Target, a C2 domain-containing protein from Cupressales: MSKCVKVKVVKGNNLVVRDFFSRSSDPYVLLKLGPNLGSTRVVDKNLNPVWDEEFRFPITDFNRCSSLQLQVWDKDTVFGIDCLDPDDYMGEAVIDLKPLVKGDGFPAQGKVVLYASEGNCLFKDSVIVEHAEGKRVQDVCLRLRNVKSGLLYLQLEWTL

Starting design, an 88-residue minibinder: SRAAFQERLSRIFDAVERQMARQMKRAKASGKNSKRKQRRPKRTFKRFIELFVEALRSGSQRALRRLLRYARSLDRSAFSPAELAVLQ

Backbone model:
């Protein structure tokens, strides 16, 4: 009942240009965690948008996987055929939530480190910290895939 | 209910995303014309995303019907039978 993951979509950094005439983009983020969906507001003409938007996703079942999927899209498509390649602009990332929500084997120091690797979207190592009352927090920096550049910053929270 | 509405949107998204992946795989296998043949599936998916976001933000049955109508108009040979059932 009270078990949920809170996802804060903090900001994007160095996002790709998708609006050729404005030389910018109007980015927003789609979130998907199984049946749970979210969409941030659009930030007009900004390649380093700050959303600071929170989504609460109830965790009732981890049947398949606990992967949070994120896609970044440009809202304002000015025109064009050749300069509007949605796959190249979209940028996407995924992060596995199992380390955050699983309690088994959590160290007495209250920290777990997830290392950036070729096999994941982490741009830098991410640390899960357990606080009083079993609250866990994780700051995440993801590199966006299928695009030339772009980082996505999240804050994740697990509360029992 | 709102949860049921979002669950249906999530299933529609999965079906169309898989269909798009298959279309992109076919386009990439076309050799010389690969980049040109990738344009239409990409444009089609972008239009789907626009309708999907409208449905997600509004929660409207009208927006959902428009999304489904568009999804059903896509190349059926790139859907699995289970995916087609989701669009019904």

The site is a face of the target's strands and the loops beside them. At the start, binder helix 1 lies along target Lys32, Pro35 and Leu37, while helix 3 runs from target Trp73 across Leu30 and Tyr28 to Leu37, Ser39 and Thr40. All structures and effects here come from computational prediction, not measurement. Each variant is made from the working design, the best one so far.

Does Glu7Pro + Lys46His hurt or help binding? Binder Glu7, in helix 1, rests on target Pro35, and Lys46, in helix 3, only grazes target Trp73, Thr77 and Pro86.

Result: It hurts predicted binding and is set aside. Pro7 has no steady contact, while His46 lies against target Trp73 and hydrogen-bonds to Asp88 and the Asp74 backbone. Proline may disturb helix 1, but the two changes are not tested separately.

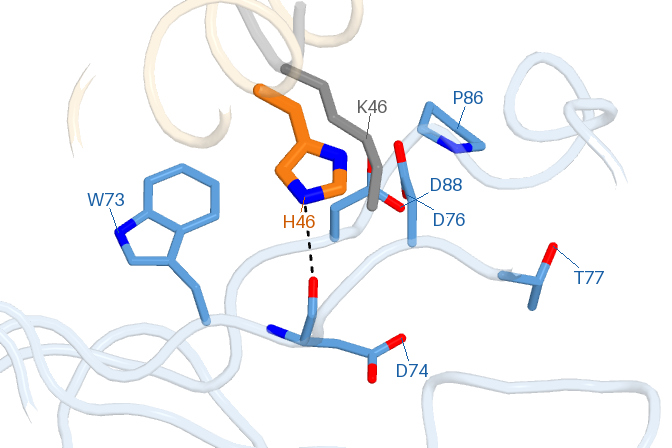
Lys46His near target Trp73, Asp74 and Asp88, with the old side chain gray, the new one orange and target residues blue. In every panel, a dashed line is a polar contact in that particular model; the discussion ignores those that don't recur across predictions.

Is Ala21Glu a neutral change as far as binding goes? Binder Ala21, in helix 1, has no lasting contact with the target.

Result: Yes, it is predicted to be neutral, and the working design stands. Glu21 finds no partner either, which probably explains why the added charge matters little.

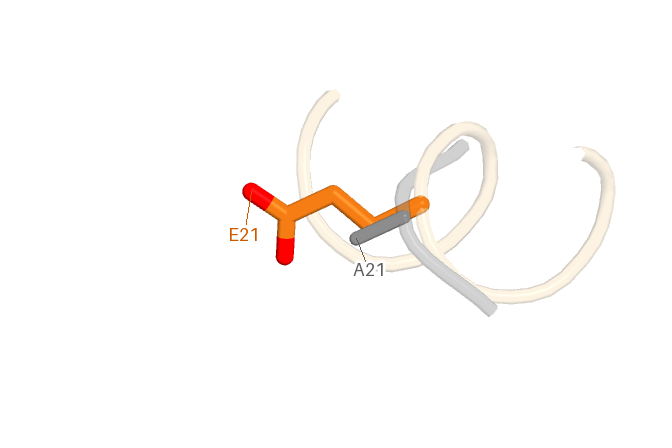
Ala21Glu, with no target residue near enough to draw.

Which direction does binding move with Lys46Ala? This trims the binder lysine that brushes target Trp73, Thr77 and Pro86.

Result: Nowhere; computed binding stays flat, and Lys46 remains. Ala46 sits against target Trp73, and binder Arg43 meets target Pro86. The long, charged side chain seems dispensable in this design.

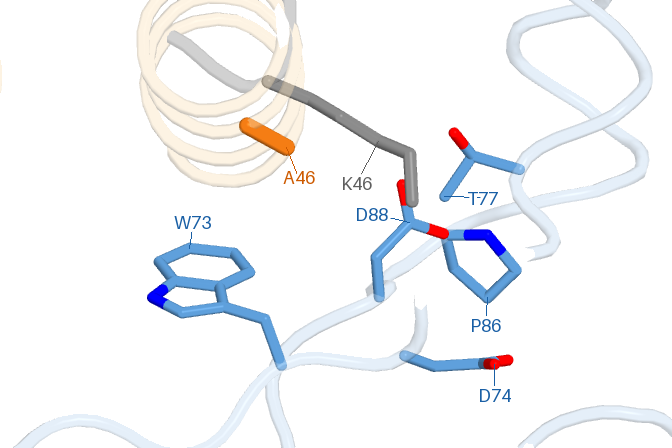
Lys46Ala beside target Trp73, Thr77 and Pro86.

Does Ile49Val + Glu50Gln favor or disfavor binding? In binder helix 3, Ile49 presses on target Leu30 and Trp73, and Glu50 just reaches target Thr77.

Result: It strongly disfavors predicted binding and is dropped. Val49 keeps target Trp73 but loses Leu30, and Gln50 hydrogen-bonds to the target's Lys75 backbone. Binder helix 1 also loses contacts with target Pro35 and Leu37. Valine may underfill the hydrophobic center, though Gln50 could share the blame.

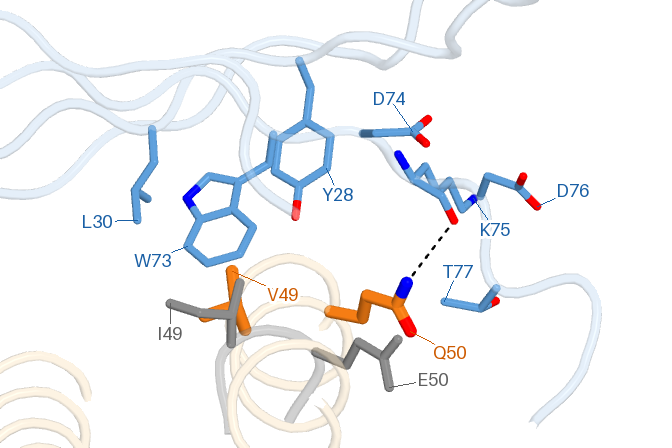
Ile49Val + Glu50Gln among target Leu30, Trp73, Lys75 and Thr77.

Does Ser10Glu + Lys42Ile undermine what the working design does well? Binder Ser10 hydrogen-bonds to target Lys32 and the Gly34 backbone and nestles against Pro35 and Leu37. Binder Lys42, in helix 3, skims target Pro86 and Asp87.

Result: Yes, it severely undermines modelled binding. The binder can no longer be placed with confidence, so new contacts cannot be read. Glutamate may be too large for the serine's niche, but neither change is isolated.

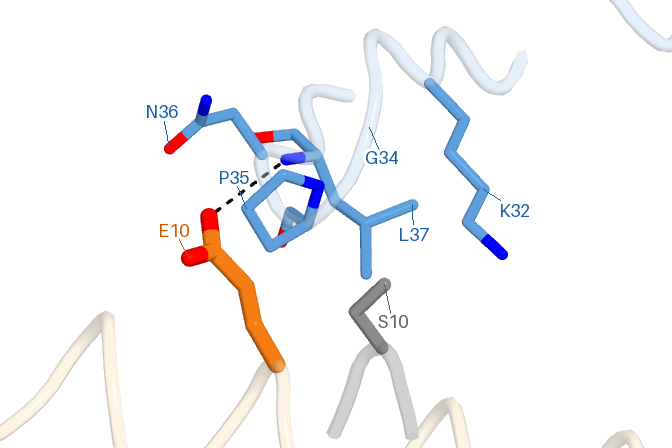
Ser10Glu by target Lys32, Gly34, Pro35 and Leu37.

Does Met24Lys + Arg39Tyr hurt or help? Neither binder Met24, in helix 1, nor Arg39, in a loop, touches the target consistently.

Result: It helps predicted binding, and both changes enter the working design. Neither new residue makes a steady contact. Target Leu30 now meets binder Phe52 in place of Ile49 and Val53, but the contacts do not explain the gain or show which change is responsible.

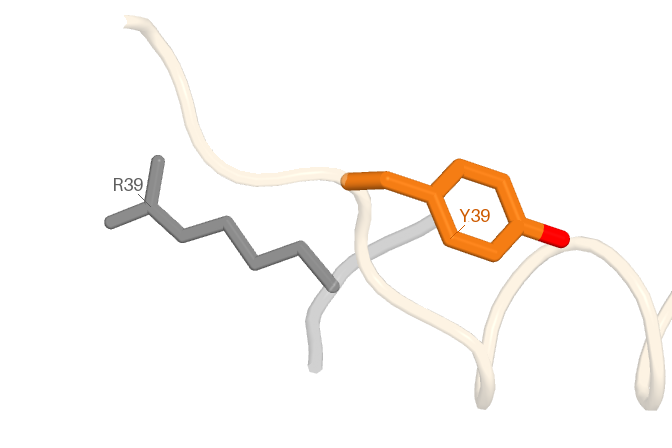
Arg39Tyr, with the old binder laid onto the new pose and no target residue near enough to draw.

Is Arg57Tyr neutral for binding? Binder Arg57, in helix 3, hydrogen-bonds to target Ser39 and the Thr40 backbone.

Result: No, it is predicted to be detrimental, so Arg57 stays. Tyr57 holds no steady contact. The rigid ring probably cannot reach the acceptors that arginine's long, flexible side chain finds.

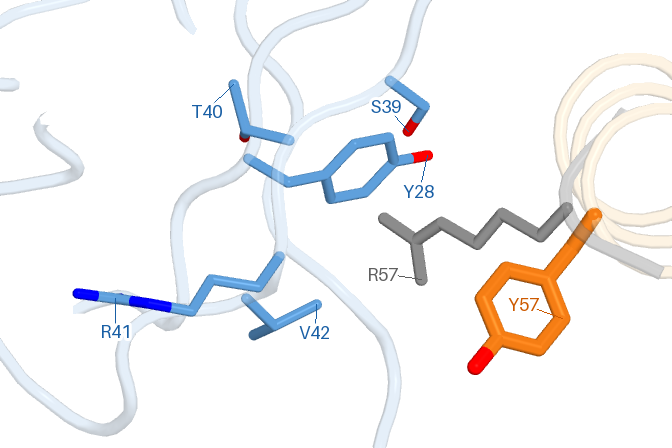
Arg57Tyr near target Tyr28, Ser39 and Thr40.

Which way does binding move with Leu56Ser? Binder Leu56, in helix 3, covers target Leu37 and Gly38.

Result: Sharply downward in the prediction, with no reliable bound arrangement. A small, polar serine presumably cannot replace leucine's nonpolar cover over this strand. Leu56 stays.

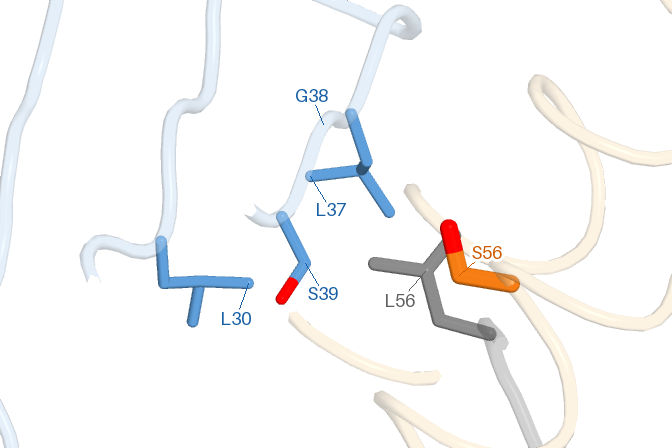
Leu56Ser beside target Leu37 and Gly38.

Does Phe45Arg favor or disfavor binding? Binder Phe45, in helix 3, leans on target Trp73.

Result: It favors computed binding and joins the working design. Arg45 keeps target Trp73, adds Tyr89 and forms a salt bridge with Glu92, while binder Lys42 pairs with target Asp87. Arginine likely suits this spot because it can lie against aromatic rings while offering positive charge to an acid.

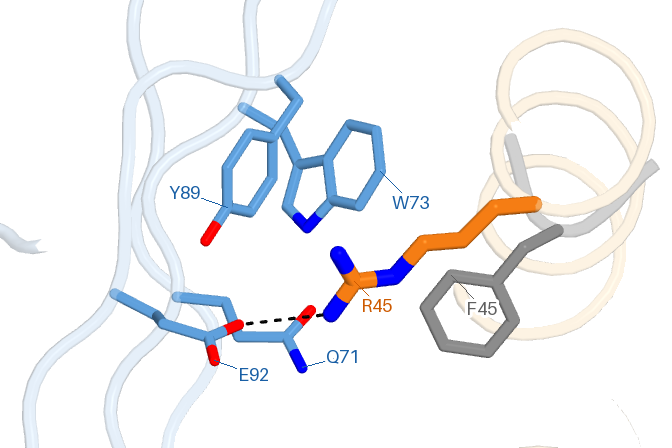
Phe45Arg with target Trp73, Tyr89 and Glu92.

Does Val53Ile + Leu56Ala undermine the working design? In binder helix 3, Val53 sits by target Tyr28 and Leu30, and Leu56 lies over target Leu37 and Gly38.

Result: Yes, predicted binding falls steeply, and the binder's placement becomes uncertain. Since serine also fares badly at position 56, lost leucine bulk is the likelier cause, although crowding by Ile53 cannot be excluded.

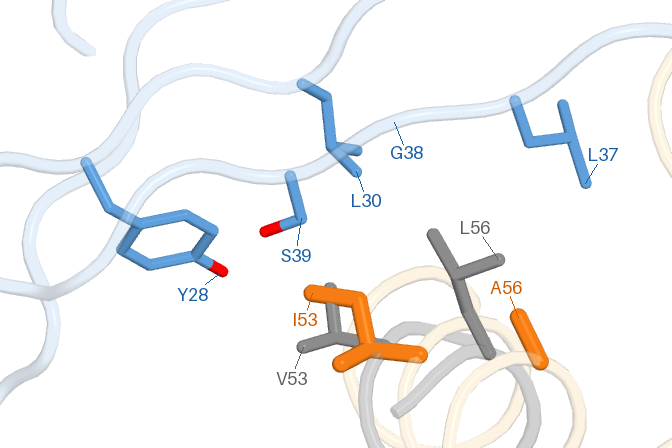
Val53Ile + Leu56Ala facing target Tyr28, Leu30, Leu37 and Gly38.

Does Ile49Phe hurt or help? Binder Ile49 contacts target Leu30 and Trp73 in the working design.

Result: It hurts modelled binding and is not kept. Phe49 retains those partners and adds target Gln71, but binder Arg45 loses target Tyr89 and binder Ser10 loses target Leu37. The larger ring may nudge the binder out of its fit, so a local gain costs contacts elsewhere.

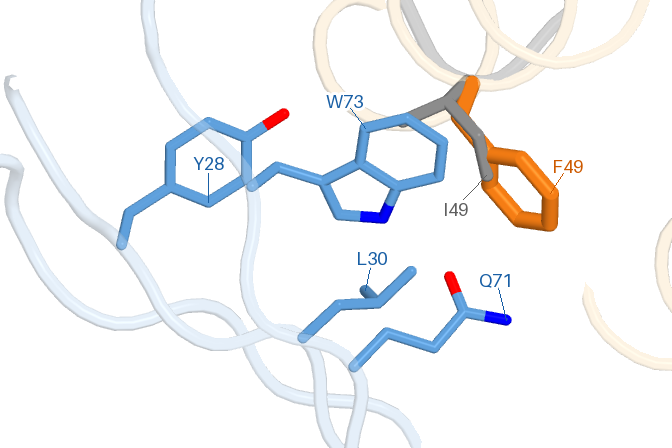
Ile49Phe among target Leu30, Gln71 and Trp73.

Is Phe13Asn + Val53Tyr neutral as far as binding goes? Binder Phe13, in helix 1, lies along target Lys32, and Val53 adjoins target Tyr28 and Leu30.

Result: No, it is computed to be detrimental and is set aside. Tyr53 reaches target Tyr28, Ser39 and Val42 and hydrogen-bonds to the Thr40 backbone. Asn13 hardly meets target Lys32, and binder Gln6, Leu9 and Ser10 lose contacts. A loosened helix 1 may outweigh whatever the tyrosine adds.

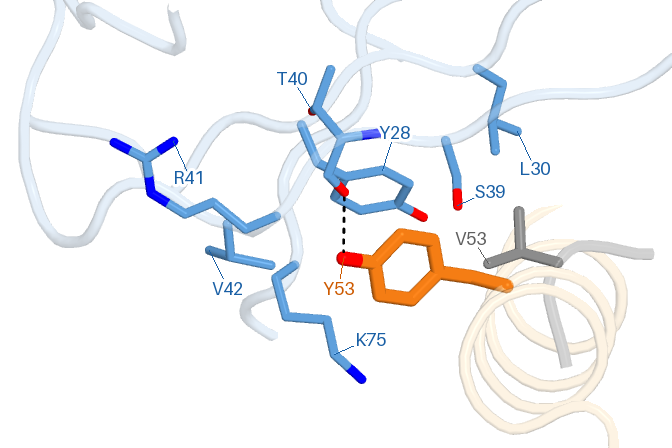
Val53Tyr near target Tyr28, Ser39, Thr40 and Val42.

Which direction does binding take with Phe13Asn alone? This replaces the binder ring on target Lys32 and leaves Val53 in place.

Result: Far downward in the prediction, so Phe13 stays. Asn13 again only grazes target Lys32. Binder Leu9 loses target Leu37, Ser10 its hydrogen bond to target Lys32, and Arg45 its salt bridge to target Glu92. The ring probably steadies helix 1 against the lysine's hydrocarbon stem. The previous variant's smaller loss suggests that Tyr53 partly compensates for its absence.

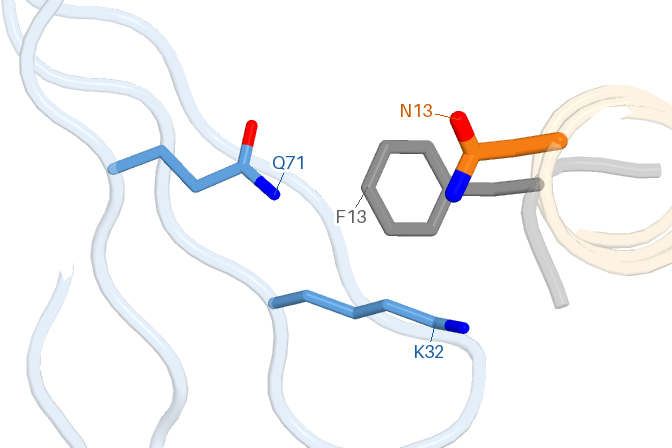
Phe13Asn beside target Lys32 and Gln71.

Does Glu50Asp favor or disfavor binding? In the working design, binder Glu50 holds its negative charge near that of target Asp88.

Result: It favors predicted binding and is carried forward. Asp50 only lightly touches target Tyr28 and Lys75. Binder Arg40 and Lys42 now rest on target Asp85, with Lys42 adding a backbone hydrogen bond. The shorter acid plausibly eases repulsion and lets the target's acidic loop settle against the binder.

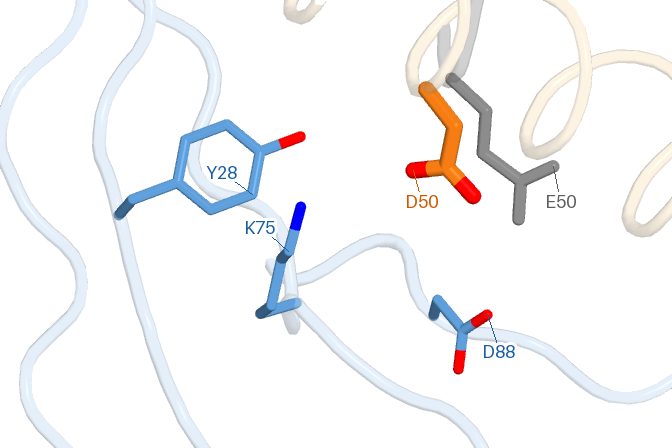
Glu50Asp with target Tyr28, Lys75 and Asp88.

Does Phe52Leu undermine what the working design does well? Binder Phe52, in helix 3, spans target Leu30 and Leu37.

Result: Yes, expected binding drops greatly, and Phe52 stays. Leu52 scarcely reaches either target leucine, and binder Leu9, Glu17 and Lys42 lose interactions with target Leu37, Gln71 and Asp85, respectively. Being hydrophobic is apparently not enough here without the ring's reach.

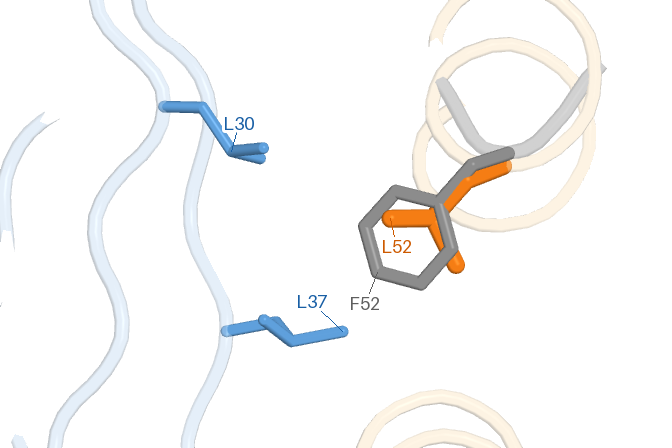
Phe52Leu by target Leu30 and Leu37.

Does Leu9Tyr + Arg45Met hurt or help? Binder Leu9, in helix 1, touches target Leu37, and Arg45 engages target Trp73, Tyr89 and Glu92.

Result: It badly hurts predicted binding, leaving no trustworthy model of the complex. Methionine cannot form the salt bridge and tyrosine may crowd target Leu37, so either change could be responsible.

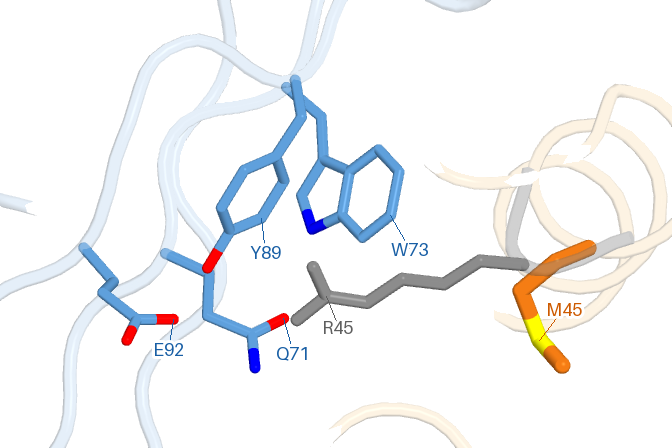
Arg45Met near target Trp73, Tyr89 and Glu92.

The best design overall carries Met24Lys + Arg39Tyr + Phe45Arg + Glu50Asp. It has a confidently modelled interface and is predicted to bind far better than the start.

Final design: SRAAFQERLSRIFDAVERQMARQKKRAKASGKNSKRKQYRPKRTRKRFIDLFVEALRSGSQRALRRLLRYARSLDRSAFSPAELAVLQ

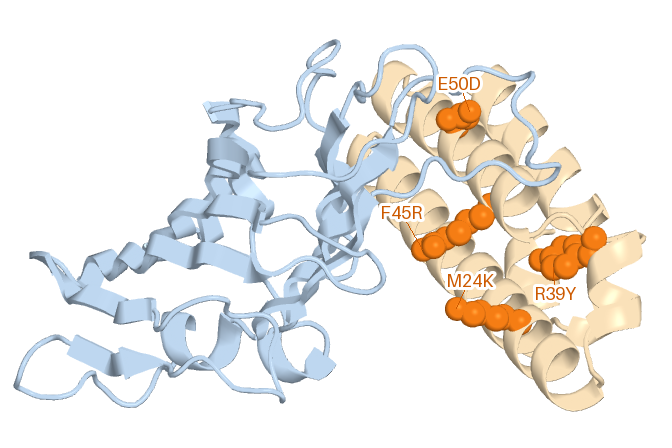
The whole final complex, with the target pale blue, the binder pale orange and side chains that differ from the start as orange spheres.

Against this target, the predictions favor a closely fitted hydrophobic center on the binder: Phe13 on target Lys32, Ile49 on Trp73, Phe52 across Leu30 and Leu37, and Leu56 over Leu37 and Gly38. Around it they favor polar partners, notably binder Arg57 for target Ser39 and Thr40. Binder Ser10 and Asp14 also hold target Lys32, though neither is tested alone.

Toward the target's acidic stretch from Asp85 to Glu92, they favor arginine at binder position 45 and the shorter acid at 50. Binder Lys42 and Lys46 end up paired with target Asp87 and Asp88, although alanine at 46 is tolerated in the starting design.

The predictions argue against smaller side chains at binder positions 13, 52 and 56, phenylalanine at 49 and tyrosine at 57. Proline at 7, tyrosine at 9, glutamate at 10, methionine at 45 and valine at 49 are suspect, but only on the evidence of paired changes.